# Fitting a minibinder to a 2Fe-2S ferredoxin

The surface this binder covers runs from a helix near the target's N-terminus, through a glycine-rich loop, and onto a group of strands. Several aromatic side chains lie along it, with lysines and arginines nearby. The target is a 2Fe-2S ferredoxin from Sphingomonadales, and the binder is a 63-residue miniprotein.

Target sequence: MSEKKLGKAEKAFAKIGGGAMSRHIFLCAISDKQKCCKRAEGEAAWKFLKRRMKELGLTSPAKAPDGMVVQRTKADCLQVCEAGPIAVVWPDGVWYHSCDPDALERIIQQHLIGGEPVEDLRLRPPREA

Starting binder: GFSSREEEYRFLRRKAREYARRRGDSVEAAVLGNIVMIAVLKSGRRLLLAANAEKQVVIAELQ

Folding the sequences together gives this model.
Amino acid sequence: MSEKKLGKAEKAFAKIGGGAMSRHIFLCAISDKQKCCKRAEGEAAWKFLKRRMKELGLTSPAKAPDGMVVQRTKADCLQVCEAGPIAVVWPDGVWYHSCDPDALERIIQQHLIGGEPVEDLRLRPPREA
Amino acid sequence: GFSSREEEYRFLRRKAREYARRRGDSVEAAVLGNIVMIAVLKSGRRLLLAANAEKQVVIAELQ
Repeated sequence: MSEKKLGKAEKAFAKIGGGAMSRHIFLCAISDKQKCCKRAEGEAAWKFLKRRMKELGLTSPAKAPDGMVVQRTKADCLQVCEAGPIAVVWPDGVWYHSCDPDALERIIQQHLIGGEPVEDLRLRPPREA
Repeated sequence: GFSSREEEYRFLRRKAREYARRRGDSVEAAVLGNIVMIAVLKSGRRLLLAANAEKQVVIAELQ
């Protein structure tokens, strides 16, 4: 058991708002095999997402409205191999396709801030019984 | 969905353990927040994990 590693993890978790997140967006931004999108597309999307959410004061516990952050993390693989970049918003469980910077701006404003999924970007199969 | 926070913790910790095992690693500590878990592996790697109501899981390795 390593008390130092747990303590470091707890500090890192607190810095990203680990106990007080309203939403978390995971973005598949980089693929060595270019499964979901080209590397340049993934990099552009990730750089935009990081910068834009920081500019809006969403990711810092000190700046976030009511102390509830909206956080983002780069994911290596979300196991959807087409129509990338792919994003998933938690806890809502909403998946998005074609997440270039313009799409991400819409997702940030309408869904992450406004609470309303961006339905035309939403990735889900038709169904369901 | 999960019937309790404890059930969610056990589920996500198991997923972290499986992830770590495939990489020759192991979970040293995990803390469940309100929508994500952070897990620290013996190697020093750190993971964020989340599950939705359908128990689909997202795992991202932090830098």

Every structure and outcome here is a computed prediction, with no laboratory measurement behind it. Each candidate is made from the best design so far and compared with it.

## The binder's loop and sheet

Problem: Binder Asn34 hydrogen-bonds to the backbone of the target's Gly18 and Met21, while binder Val58 rests on target Phe26 and Trp90. How do Asn34→Tyr and Val58→Ala change affinity?

Solution: They probably lower it sharply, and the binder has no reliable placement. Tyrosine may fit the loop poorly, and alanine offers the rings less surface, but the effects cannot be separated.

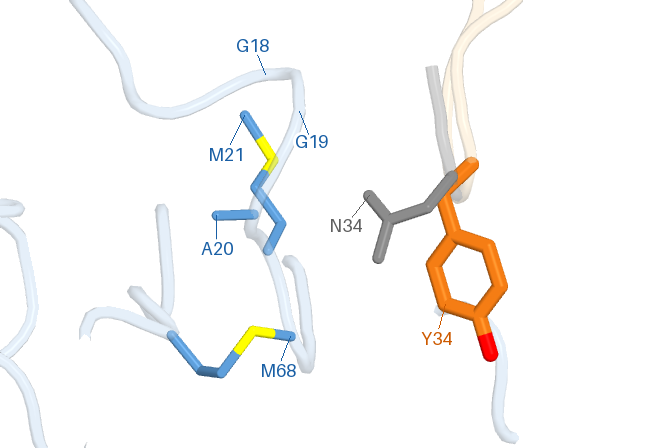
Asn34→Tyr beside target Gly18 to Met21, with the old side chain gray, the new one orange and target residues blue. Here and below, any dashes link polar atoms that lie close in one sampled model; only those that persist from model to model count as bonds in the text.

Problem: Binder Leu41 and Gly44 only graze the target's Lys5. After Leu41→Gln and Gly44→Tyr, how well does the binder bind?

Solution: Probably far less well, with no dependable docking. Such faint contacts do not explain it; replacing a hydrophobic residue and a flexible glycine might disturb the binder's own fold.

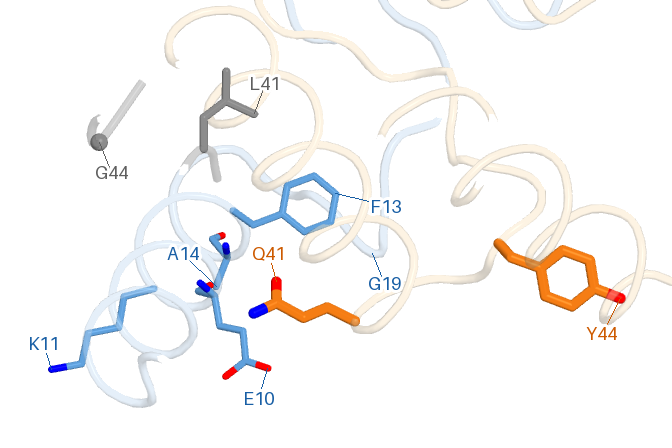
Leu41→Gln and Gly44→Tyr, laid onto the earlier design's pose, near target Glu10, Lys11 and Phe13.

Problem: Binder Lys55 has no lasting target contact, and Val58 lies against the target's Phe26 and Trp90. Do Lys55→Asp and Val58→Ala bring a gain in affinity?

Solution: No, predicted affinity falls, and the placement is uncertain. Both candidates with Ala58 have lost ground, which casts suspicion on the smaller side chain without isolating it.

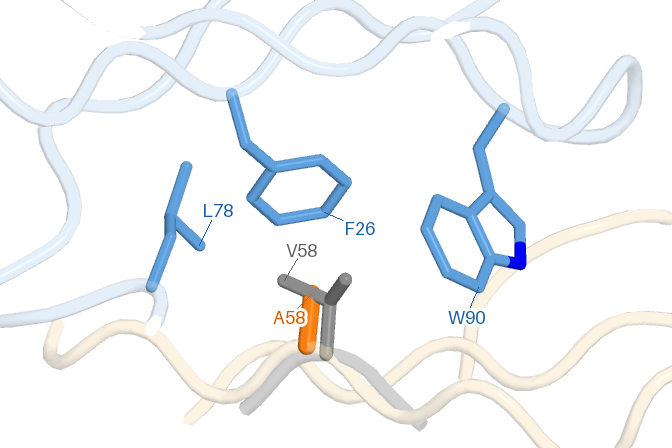
Val58→Ala with target Phe26, Leu78 and Trp90.

Problem: Binder Ala60 sits against the target's Phe26 and Ala75. Is Ala60→Phe harmful or helpful?

Solution: Harmful, the prediction suggests, and no clear arrangement emerges. A space that holds a methyl group probably cannot take a ring.

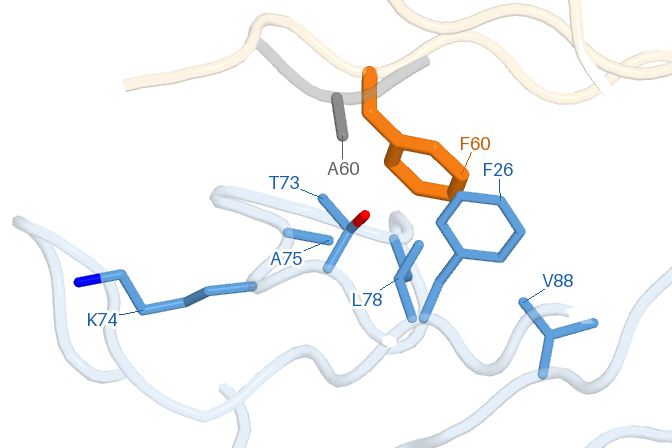
Ala60→Phe among target Phe26, Thr73, Lys74 and Ala75.

Problem: Binder Ile38 touches the target's Phe13, and the backbone of binder Ala51 hydrogen-bonds to target Trp90. What do Ile38→Asn and Ala51→Pro do to affinity?

Solution: They are predicted to lower it, leaving the docking unresolved. Asparagine is a poor hydrophobic partner, and proline tends to disrupt strands, so either could be responsible.

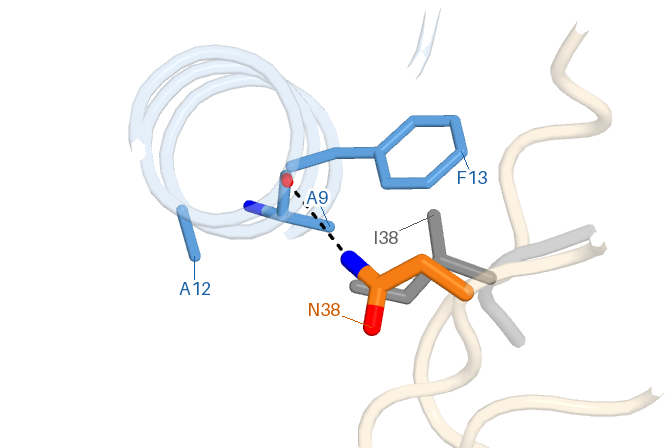
Ile38→Asn facing target Ala9, Ala12 and Phe13.

## Along the target's helix

Problem: Binder Ile38 contacts only Phe13 on the target's helix. What happens to binding with Ile38→Phe?

Solution: It likely goes up, making this the best design so far. Phe38 covers the target's Ala9, Ala12 and Phe13, and binder Val31 gains target Ala9 and Glu10, although a few neighboring contacts drop away. The small alanines probably leave a shallow hydrophobic surface that a broad ring covers well.

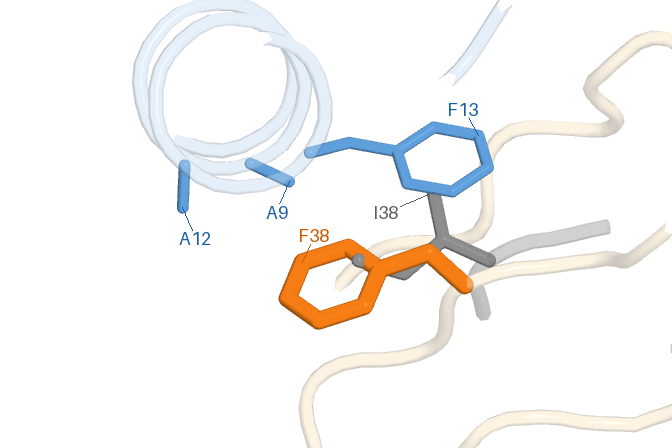
Ile38→Phe against target Ala9, Ala12 and Phe13.

Problem: Binder Glu28 forms a salt bridge with the target's Lys5. How does Glu28→Gln change affinity?

Solution: It probably lowers it. Gln28 still touches the lysine, but the salt bridge is gone. Since the two side chains have nearly the same shape, charge is the likely difference.

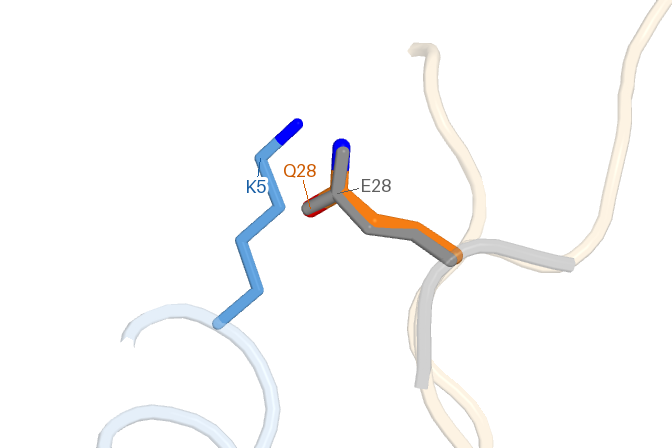
Glu28→Gln beside target Lys5.

Problem: Binder Glu28 pairs with the target's Lys5, and binder Ile35 nestles against target Met21, Arg23 and Pro91. After Glu28→Asp and Ile35→Arg, how well does the binder bind?

Solution: Probably much less well, with no trustworthy placement. Aspartate keeps the charge, whereas arginine brings a positive group to a largely hydrophobic site beside the target's own arginine. That makes Arg35 the likelier, though unproven, cause.

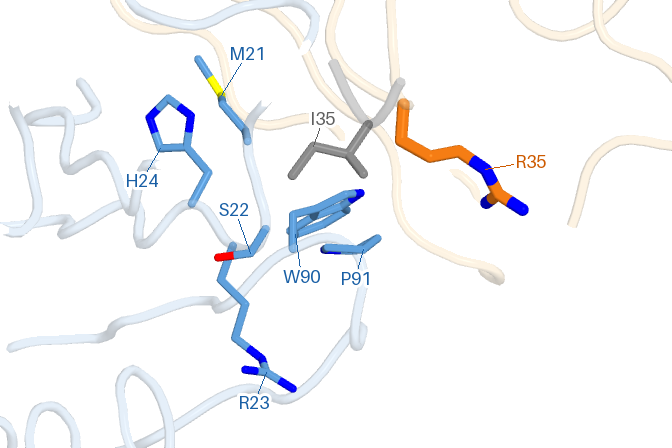
Ile35→Arg near target Met21, Arg23, Trp90 and Pro91.

Problem: Binder Val31 meets the target's Ala9, Glu10 and Phe13, and binder Ala50 meets target Phe26 and Trp90. Do Val31→Ile and Ala50→Ile bring a gain in affinity?

Solution: No, they are predicted to reduce it. Ile31 adds target Leu6 and Ile50 keeps both rings, but binder Val36 and Leu48 each lose a contact, and Ala51 loses its hydrogen bond. The extra bulk may nudge the surfaces out of alignment.

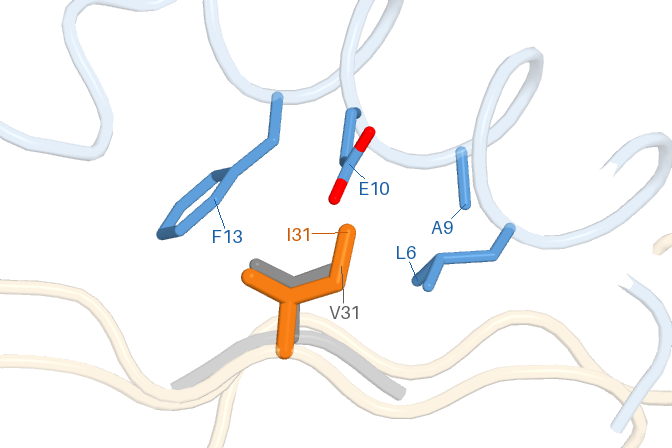
Val31→Ile with target Leu6, Ala9, Glu10 and Phe13.

## The fourth strand and the loop around Asn34

Problem: Binder Gln56 brushes the target's Trp90, while Val58 now touches target Phe26, Leu78 and Trp90. Are Gln56→Met and Val58→Leu harmful or helpful?

Solution: Helpful, according to the prediction, and both are carried forward. Met56 has no persistent target contact, Leu58 keeps only Phe26, and the three contacts lost in the previous candidate disappear here too. The contacts do not explain this gain, and they weaken the case that those losses caused the previous decline.

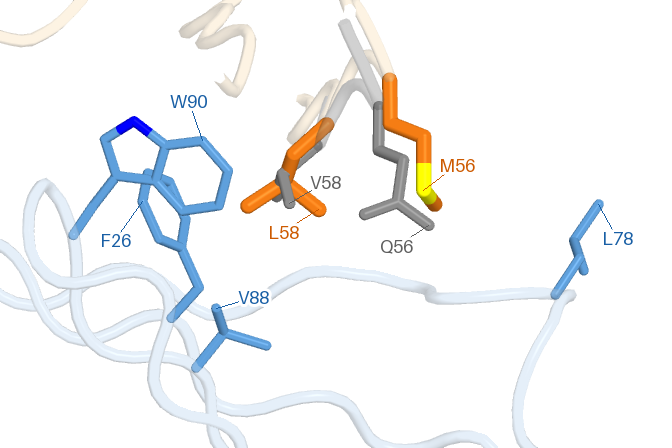
Val58→Leu and Gln56→Met near target Phe26, Leu78, Val88 and Trp90.

Problem: Binder Glu61 makes glancing contact with the target's Lys74. What does Glu61→Met do to affinity?

Solution: It is expected to lower it. Met61 only skims target Thr73 and Lys74, so it may give up a loose electrostatic attraction without packing well in return.

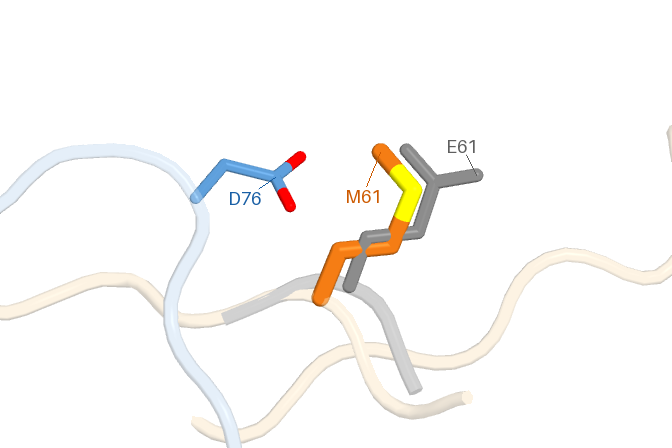
Glu61→Met with target Asp76.

Problem: Binder Asn34 touches the target's Gly19 and hydrogen-bonds to its Met21 backbone; binder Arg46 has no regular target partner. What happens to binding with Asn34→Asp and Arg46→Val?

Solution: It likely drops steeply, and the model finds no convincing placement. Aspartate matches asparagine in size, but its side chain cannot donate a hydrogen bond, which may matter here. Val46 could also contribute.

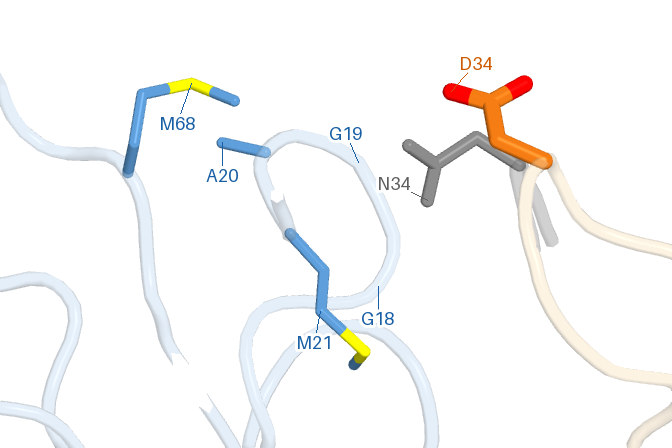
Asn34→Asp beside target Gly18 to Met21.

Problem: Binder Glu28 holds the target's Lys5, and binder Asn34 holds the target's Met21 backbone. How do Glu28→Gln and Asn34→Pro change affinity?

Solution: They probably lower it greatly. The salt bridge goes, Pro34 hardly reaches target Gly18 and Gly19, and binder Val36 loses Met21. Gln28 alone cost less in an earlier design, so losing the loop's hydrogen bond likely adds to the damage.

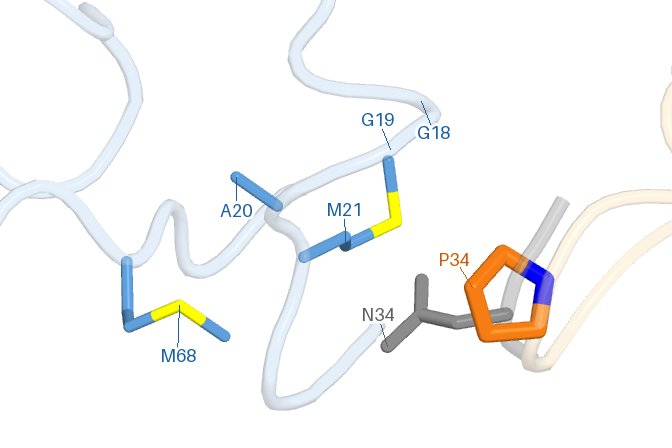
Asn34→Pro beside target Gly18 to Met21.

Problem: Binder Glu28 pairs with the target's Lys5, and binder Leu58 leans on target Phe26. After Glu28→Ala and Leu58→Ala, how well does the binder bind?

Solution: Probably far less well, with no settled position on the target. A charge pair and a hydrophobic contact are both trimmed away, and their shares of the loss are unknown.

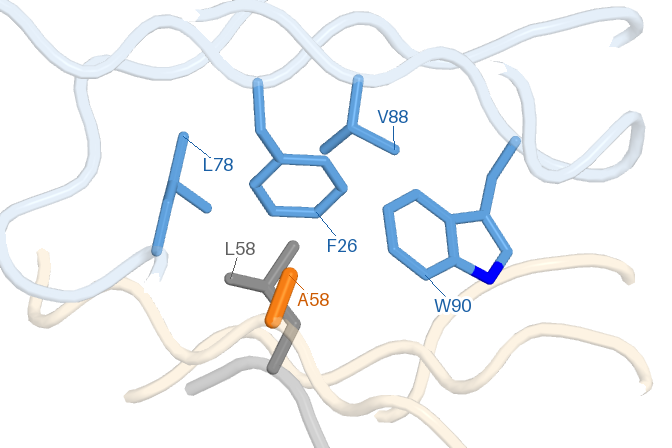
Leu58→Ala with target Phe26, Leu78, Val88 and Trp90.

Problem: Binder Ala60 lies against the target's Phe26 and Ala75, and binder Glu61 grazes target Lys74. Do Ala60→Gly and Glu61→Met bring a gain in affinity?

Solution: Yes, predicted affinity improves, and the pair joins the best design so far. Gly60 lightly touches target Phe26 and Thr73 to Asp76, while Met61 makes a backbone-to-backbone hydrogen bond with Lys74. Binder Tyr19 gains a hydrogen bond and binder Arg23 a salt bridge, both to target Asp76, and the backbone of binder Ile35 bonds to target Trp90.

Met61 alone was unfavorable, so glycine makes the difference, probably by letting the strands approach more closely. Whether methionine helps alongside it is untested.

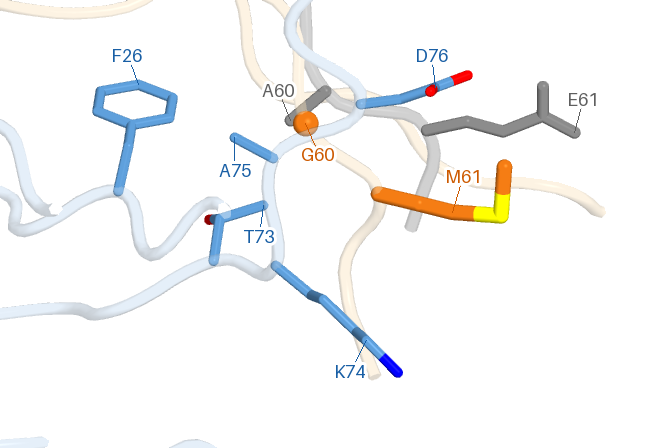
Ala60→Gly and Glu61→Met along target Phe26 and Thr73 to Asp76.

## Around the rim

Problem: Binder Glu28 bridges to the target's Lys5, and binder Ala51 now scarcely touches target Trp90. Are Glu28→Asp and Ala51→Val harmful or helpful?

Solution: Neither, as modelled, so they are not kept. Asp28 preserves the salt bridge, and Val51 remains marginal. Charge seems to matter more than length at position 28, which also points to Arg35 in the earlier Asp28 candidate.

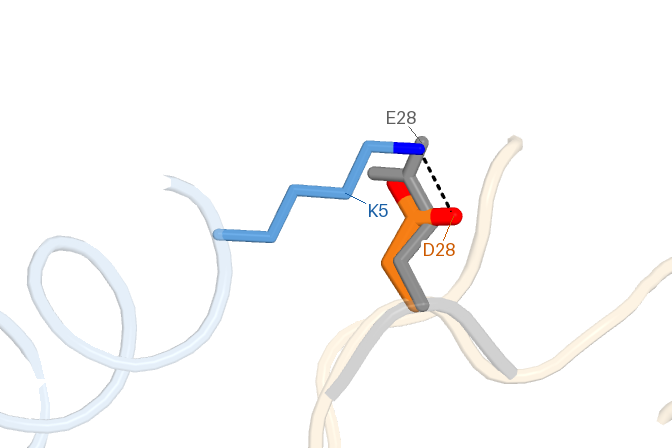
Glu28→Asp beside target Lys5.

Problem: Binder Ser26 sits in a loop without a consistent target contact. What does Ser26→Glu do to affinity?

Solution: It probably leaves it unchanged, and serine stays. Glu26 finds no partner either, so its charge presumably faces solvent.

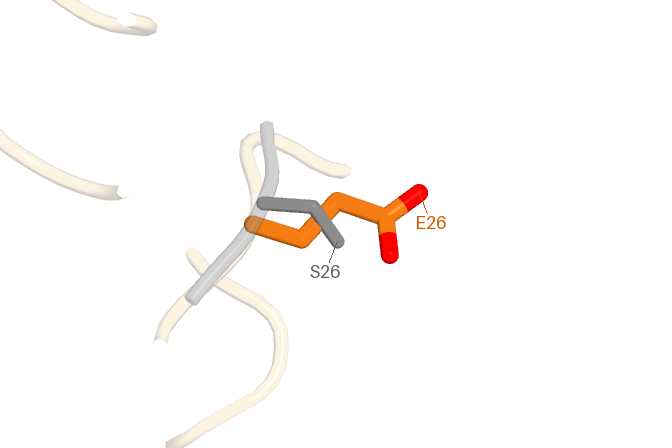
Ser26→Glu, with no target residue close enough to draw.

Problem: Binder Ile35 contacts the target's Met21, Arg23, Trp90 and Pro91, and binder Ile59 shares a backbone hydrogen bond with target Asp76. What happens to binding with Ile35→Trp and Ile59→Val?

Solution: It likely goes down. Trp35 also reaches target Ser22 and His24, but both changed positions lose their backbone hydrogen bonds, and binder Asn34 and Val36 let go of Met21. The large ring may push the loops apart, though Val59 could share responsibility.

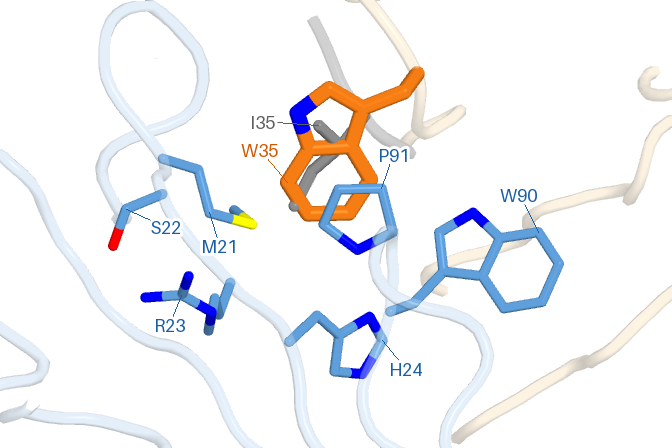
Ile35→Trp among target Met21 to His24, Trp90 and Pro91.

## What this target wants

The best design overall carries Ile38→Phe, Gln56→Met, Val58→Leu, Ala60→Gly and Glu61→Met. It is predicted to bind far better than the starting design, with a confidently modelled interface.

Final binder: GFSSREEEYRFLRRKAREYARRRGDSVEAAVLGNIVMFAVLKSGRRLLLAANAEKMVLIGMLQ

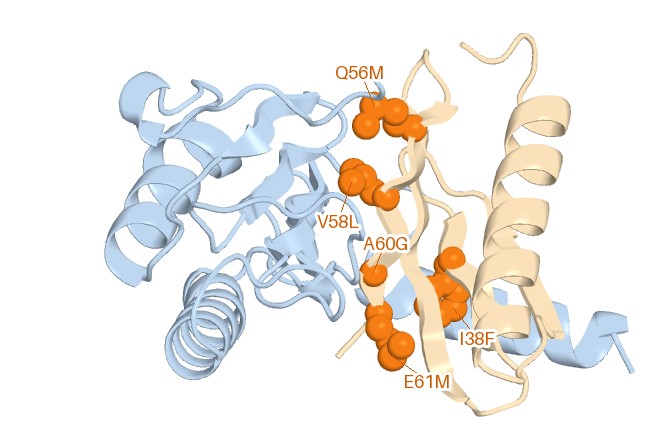
The final complex, with the target pale blue, the binder pale orange and side chains that differ from the start as orange spheres.

Along the target's helix, the predictions favor an aromatic ring at binder position 38, over Ala9, Ala12 and Phe13, and an acidic residue at 28, opposite Lys5. At the target's loop, they favor binder Asn34 bonding to the Met21 backbone, with moderately sized hydrophobic Ile35 and Val36 beside it.

On the target's strands, they favor a hydrophobic residue such as leucine at binder position 58, against Phe26, Val88 and Trp90, and minimal bulk at 60. With glycine there, binder residues 59 and 61 pair with the backbone of target Asp76 and Lys74, while binder Tyr19 and Arg23 also engage Asp76.

The clearest things to avoid in the binder are a ring at 60 and loss of the charge at 28. On the weaker evidence of paired changes, the predictions also discourage replacing Asn34, putting arginine or tryptophan at 35, and shrinking 58 to alanine.